User: The target is a YafQ-family toxin from a Synergistaceae bacterium, part of a type II toxin–antitoxin system. The chain shown may be only one domain of it. The binder is a nanobody.
Target sequence: MRSVRQTRQTAAFKRDFKREIKRASRHILKERLWGVVAALTMGSPLDPSYRDHPLGGNWRGHRECHIAPDLLLLYYLSEDALTLVRLGSHAELFGL
Starting nanobody: DVQLVESGGGVVQPGGSLRLSCVASGYGASFYLMGWYRQAPGKEREKVAHIDTSGKTDYADSAKGRFTISRDESKNTVYLQMNSLRPEDTAAYYCRALSTSDLNVYWGQGTLVTVSS
What does the binding site look like, and how does the starting design sit on it?

Expert: The site is mostly helical and oily: target residues F13, F17, W34, V37, A38 and M42 line it, with E31 as a nearby acidic spot. Strand residues Q6, T7, Q9 and L84 and the loop M1 to R5 complete it. On the binder, CDR3 does most of the work. L103 sits among F13, F17, W34, V37 and L84, L98 rests against V37 and A38, and R96 reaches V4 and R5. Y32 in CDR1 covers W34, G35 and A38, while L33 in CDR1 and H50 in CDR2 meet M42. Numbering runs sequentially along each chain. Structures and binding changes alike are computed by a model that scores predicted interfaces, not measured. The starting design is the first reference.

User: After Y32D + L98I + L103W, is the binder predicted to bind the target more or less avidly?

Expert: Less avidly, by the prediction, so the reference stays. Y32 lies over the target's W34, G35 and A38, L98 against V37 and A38, and L103 in the oily cluster around F13 and F17. The model places none of the three replacements with confidence. Swapping an aromatic ring for a charged aspartate probably suits this surface poorly, but the three substitutions can't be separated here.

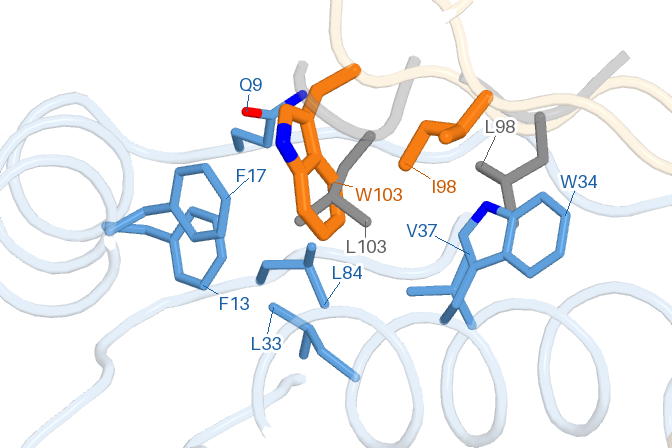
L103W and L98I beside target residues F13, F17, W34 and V37, with the old side chains gray, the new ones orange and the target's blue. Dashes in these pictures mark polar contacts in a single prediction; only those that persist from model to model count as bonds in the text.

User: Does the S54K mutant enhance predicted binding to the target?

Expert: No, predicted binding is about unaltered, and the reference stays. S54, in CDR2, has no steady contact with the target. K54 gains a modelled salt bridge with the target's E31, a natural pairing of opposite charges. A likely reason for the small effect is that such a bridge, exposed to water, often adds little net strength.

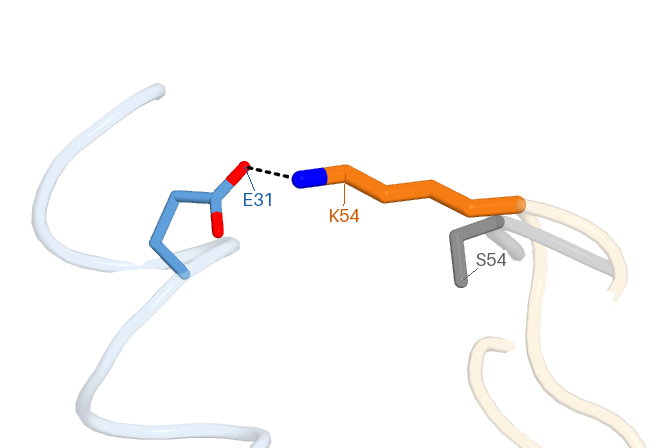
S54K and the target's E31.

User: If L103V were the only difference from the reference, would predicted binding remain the same?

Expert: No, it would decrease, and L103 is kept. This CDR3 leucine packs against the target's F13, F17, W34, V37 and L84, and its backbone hydrogen-bonds to T7. Valine is just as oily but shorter, so it probably fills the cluster less well. The model gives V103 no reliable placement.

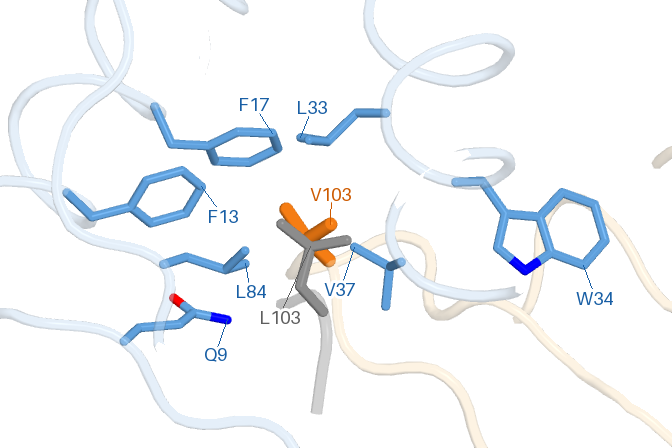
L103V beside target residues F13, F17, W34, V37 and L84.

User: After L33V + L98Q + N104R, is the binder predicted to bind more or less avidly?

Expert: Less avidly, it seems, and none of the three is carried forward. In the reference, L33 packs against the target's M42, L98 against V37 and A38, and N104 hydrogen-bonds to Q9. All three new side chains lack a trustworthy position. Polar glutamine is an unlikely partner for V37 and A38, though the loss can't be pinned on it alone.

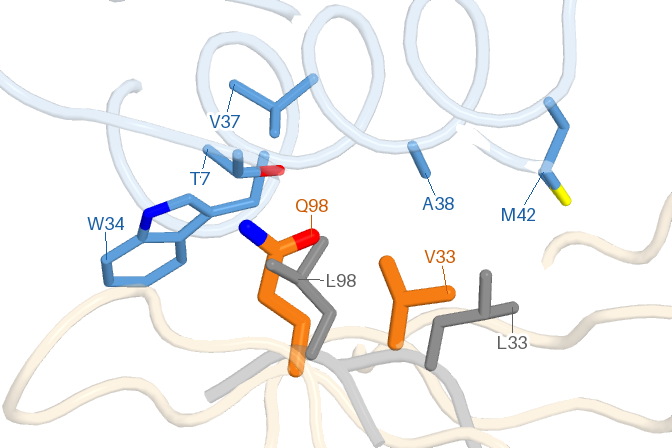
L98Q and L33V beside target residues W34, V37, A38 and M42.

User: Does T100R enhance predicted binding of the binder to the target?

Expert: No, it is predicted to reduce binding, so T100 remains. This CDR3 threonine packs on the target's W34. Arginine is much larger and carries a charge, which probably disturbs a snug contact; the model can't settle where R100 goes.

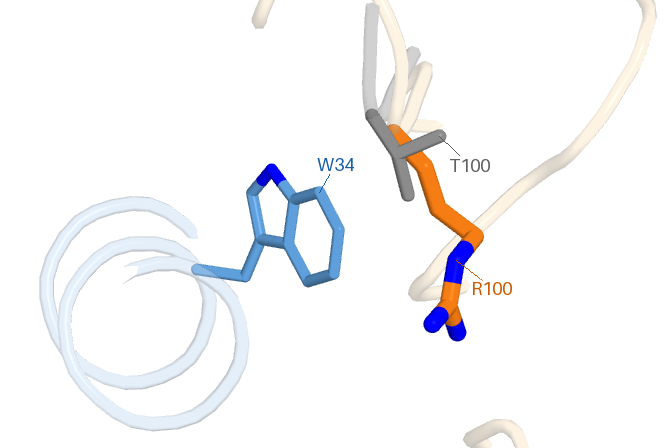
T100R and the target's W34.

User: If L98I were the only difference from the reference, would predicted binding remain the same?

Expert: No, it would decrease, and L98 stays. The leucine packs on the target's V37 and A38. Isoleucine is equally oily and about the same size but branches differently, so side-chain shape probably matters here. I98 has no dependable modelled position, which leaves that an inference.

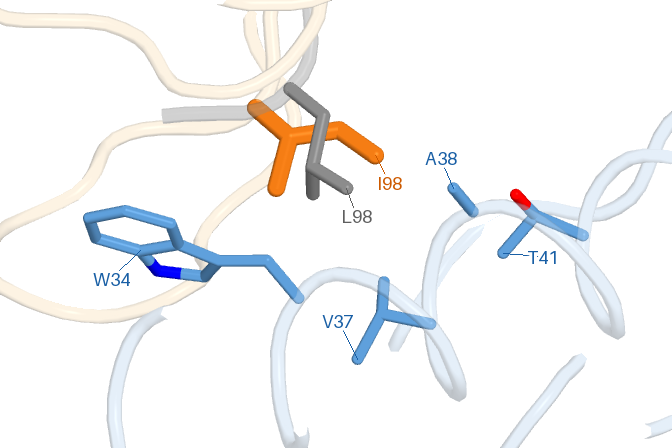
L98I beside target residues W34, V37, A38 and T41.

User: After L103S, is the binder predicted to bind more or less avidly?

Expert: Less avidly, according to the model, and the reference is unchanged. Serine replaces the leucine that sits among F13, F17, W34, V37 and L84 of the target. It is small and polar, so it likely leaves those oily side chains without a partner. Its own pose is uncertain.

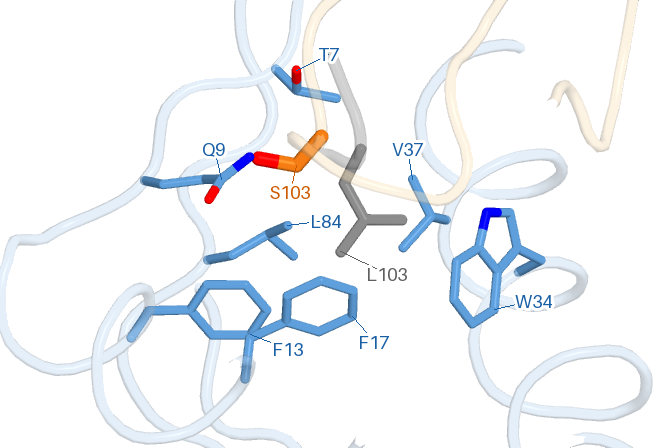
L103S, laid onto the earlier design's pose, beside target residues F13, F17, W34, V37 and L84.

User: Does the R96P + S101D + L103V mutant enhance predicted binding?

Expert: No, it is predicted to reduce binding, and all three substitutions are dropped. R96 packs on the target's V4, and its side chain hydrogen-bonds to the backbone of R5. S101 only grazes F17 and W34. None of the new residues is placed confidently. Proline can't replace arginine's hydrogen bond, but L103V already lowers predicted binding alone, so the shares of the other two stay unknown.

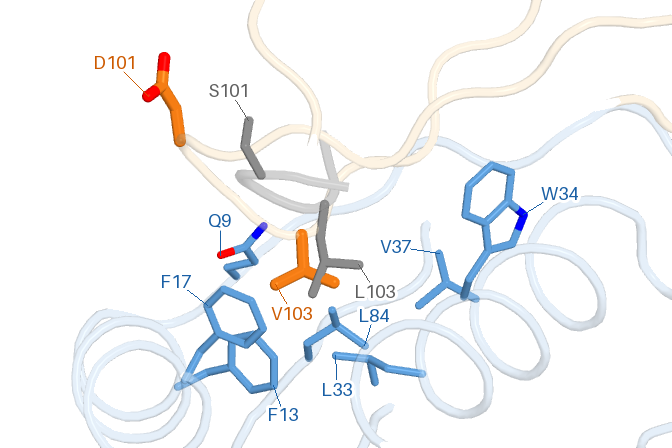
L103V and S101D beside target residues F13, F17, W34 and V37.

User: If H50L were the only difference from the reference, would predicted binding remain the same?

Expert: No, it would decrease, so H50 is kept. This CDR2 histidine packs on the target's M42. Leucine is oily and might be expected to suit methionine, yet the model finds no firm place for it. The contacts don't explain the loss.

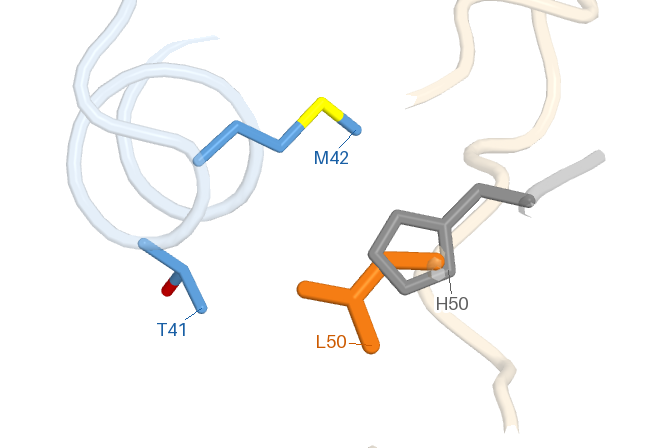
H50L beside target residues T41 and M42.

User: After V105F, is the binder predicted to bind more or less avidly?

Expert: Less avidly, it appears, and V105 stays. This valine, late in CDR3, makes only light contact with the target's R5 and T7. Phenylalanine adds oily bulk, which evidently isn't enough by itself here. With F105 unsettled in the model, the contacts say no more.

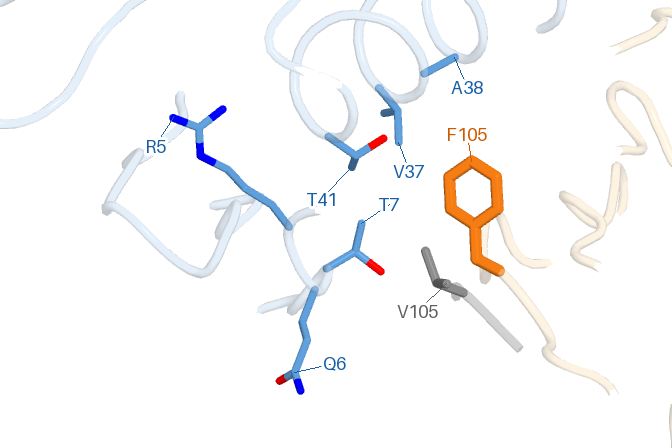
V105F beside target residues R5, T7, V37, A38 and T41.

User: Does H50G enhance predicted binding of the binder to the target?

Expert: No, it is predicted to reduce binding, and the reference holds. Glycine has no side chain to set against the target's M42, so the loss of H50's packing is a reasonable explanation. The model is also unsure of the local pose.

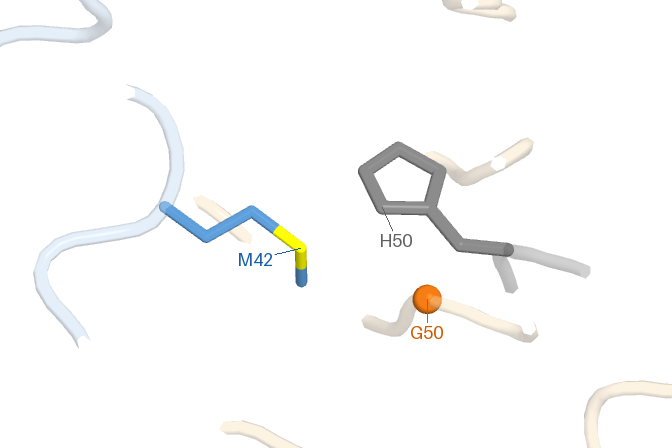
H50G and the target's M42.

User: If Y32V + L103D + N104R were the only differences from the reference, would predicted binding remain the same?

Expert: No, it would decrease, and none is adopted. Y32 covers the target's W34, G35 and A38, L103 fills the cluster around F13 and F17, and N104 hydrogen-bonds to Q9. All three replacements are poorly resolved. A charged aspartate among oily side chains is probably costly, but the individual contributions are not isolated.

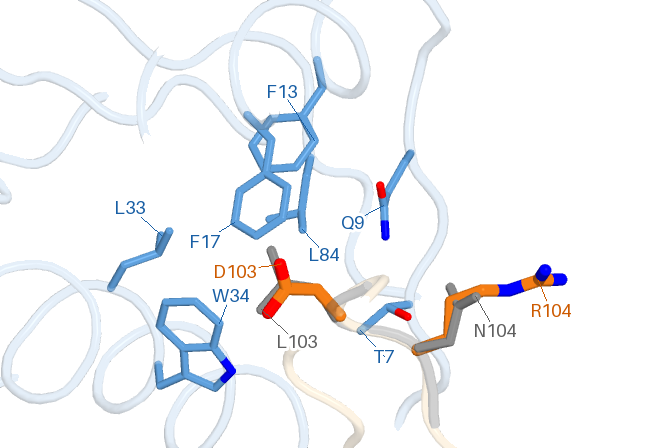
L103D and N104R, laid onto the earlier design's pose, beside target residues Q9, F13, F17, W34 and L84.

User: After T57I, is the binder predicted to bind more or less avidly?

Expert: More avidly, it seems, and T57I is carried forward into a new reference. Yet neither T57 nor I57, in CDR2, has a steady contact with the target. The contacts therefore don't explain the gain.

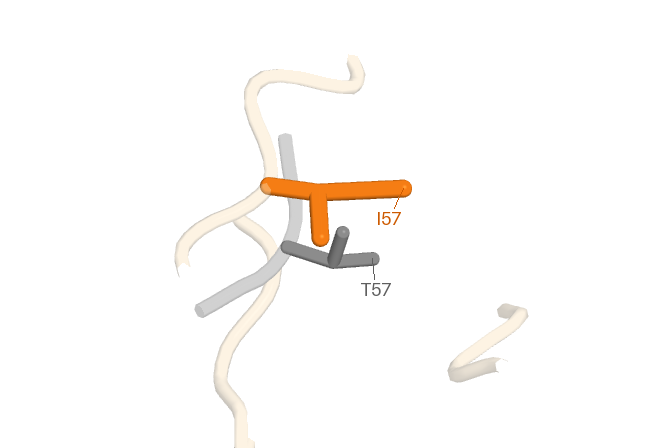
T57I, with no target residue close enough to be drawn.

User: Does I57T + S99E + V105T enhance predicted binding over this new reference?

Expert: No, it is predicted to reduce binding, so I57, S99 and V105 stay. Residue 57 touches nothing either way. E99 merely brushes the target's W34, and T105 grazes T7 and V37. Elsewhere, Y32 loses its packing on G35 and A38 and the backbone of L103 loses its hydrogen bond to T7, while R45 gains packing on V4. Those losses may account for the drop, but no single substitution can be blamed.

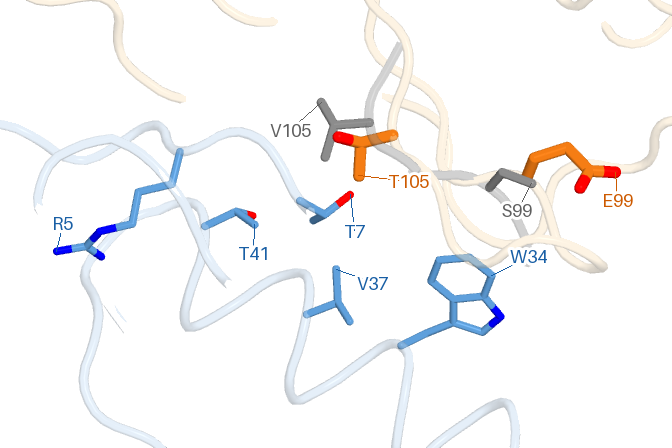
V105T and S99E beside target residues R5, T7, W34, V37 and T41.

User: If D52N + S54K + V105Y were the only differences from the reference, would predicted binding remain the same?

Expert: No, it would increase by a large margin, and all three join I57 in the new reference. Y105 now packs on the target's T7 and T41 and hydrogen-bonds to T41, where V105 made only light contact. K54 forms a salt bridge with E31, N52 touches nothing steadily, and R96 gives up a hydrogen bond to T41. Tyrosine pairs a ring with a polar hydroxyl, which probably suits threonines, but the gain belongs to the trio.

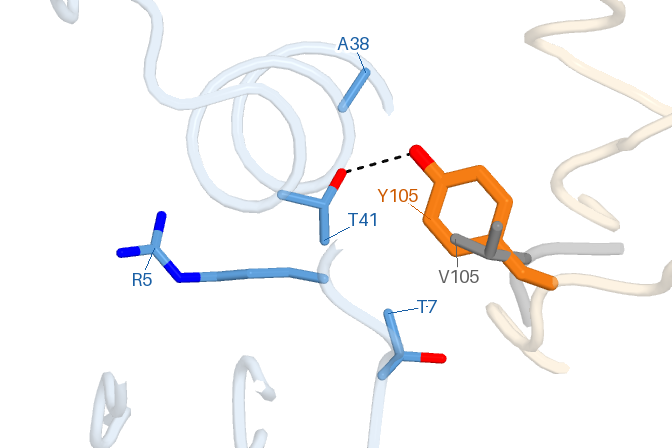
V105Y beside target residues R5, T7, A38 and T41.

User: After R96I + L98G + T100S, is the binder predicted to bind more or less avidly?

Expert: Far less avidly, by the prediction, and the reference stands. R96 holds the target's V4 and the backbone of R5, L98 packs on V37 and A38, and T100 packs on W34. None of the replacements has a clear pose. Isoleucine can't make arginine's hydrogen bond and glycine offers no side chain for packing, so several contacts probably weaken together.

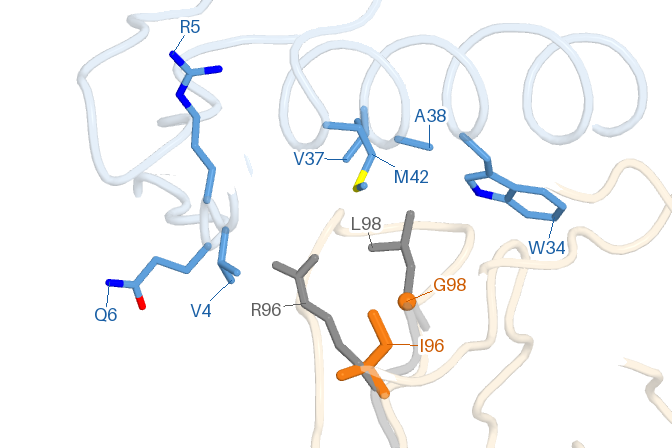
R96I and L98G, laid onto the earlier design's pose, beside target residues V4, R5, V37 and A38.

User: Does K54S + I57T + D58T enhance predicted binding?

Expert: No, predicted binding is about unaltered, and the reference is retained. S54 loses the salt bridge to the target's E31, while positions 57 and 58 have no steady contact before or after. The bridge may contribute little, although opposing effects among the three could also cancel.

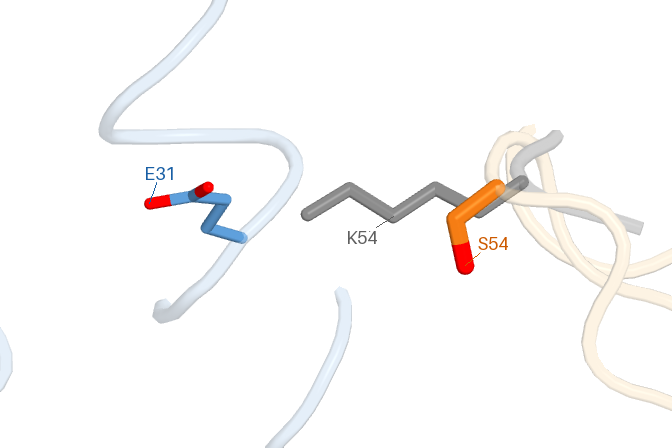
K54S and the target's E31.

User: Which design is the overall best, then?

Expert: It is the starting nanobody plus T57I, D52N, S54K and V105Y, predicted to bind far better than the start. The model is moderately confident in its interface.
Best design: DVQLVESGGGVVQPGGSLRLSCVASGYGASFYLMGWYRQAPGKEREKVAHINTKGKIDYADSAKGRFTISRDESKNTVYLQMNSLRPEDTAAYYCRALSTSDLNYYWGQGTLVTVSS

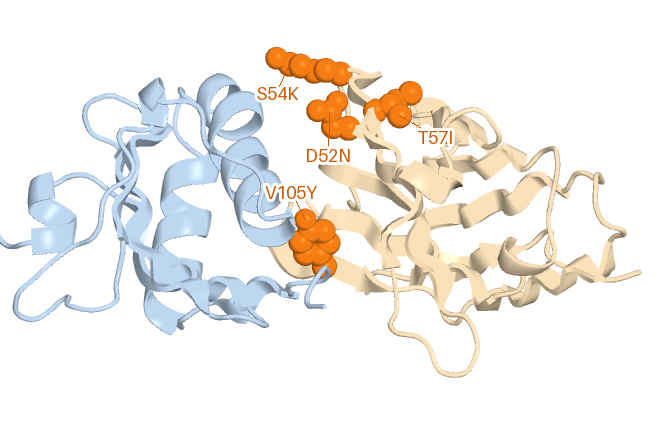
The whole final complex, target pale blue and binder pale orange, with the side chains that differ from the start as orange spheres.

User: What does this target want from a binder?

Expert: The predictions favor an oily CDR3 core. Position 103 should stay leucine: valine and serine each lower predicted binding alone, and tryptophan and aspartate appear only in losing groups. Position 98 also favors leucine, since even isoleucine loses; glutamine and glycine fare poorly in company.

Around that core, H50 is worth keeping against M42, as both leucine and glycine lose. T100 is preferred to arginine against W34, while serine is untested alone. Y32, L33, R96 and N104 make sensible contacts, but they change only in groups, so keeping them is a cautious choice.

At position 105, tyrosine looks attractive for its ring and its hydrogen bond to T41. Phenylalanine loses alone and threonine loses in a group, but tyrosine's gain is shared with D52N and S54K. K54 can pair with E31, though it seems optional. I57 helps alone without touching the target, and its benefit is unclear in the final background.

What to avoid, then, is charge, polarity or lost bulk in the pocket formed by F13, F17, W34 and V37, and the assumption that any oily side chain will do.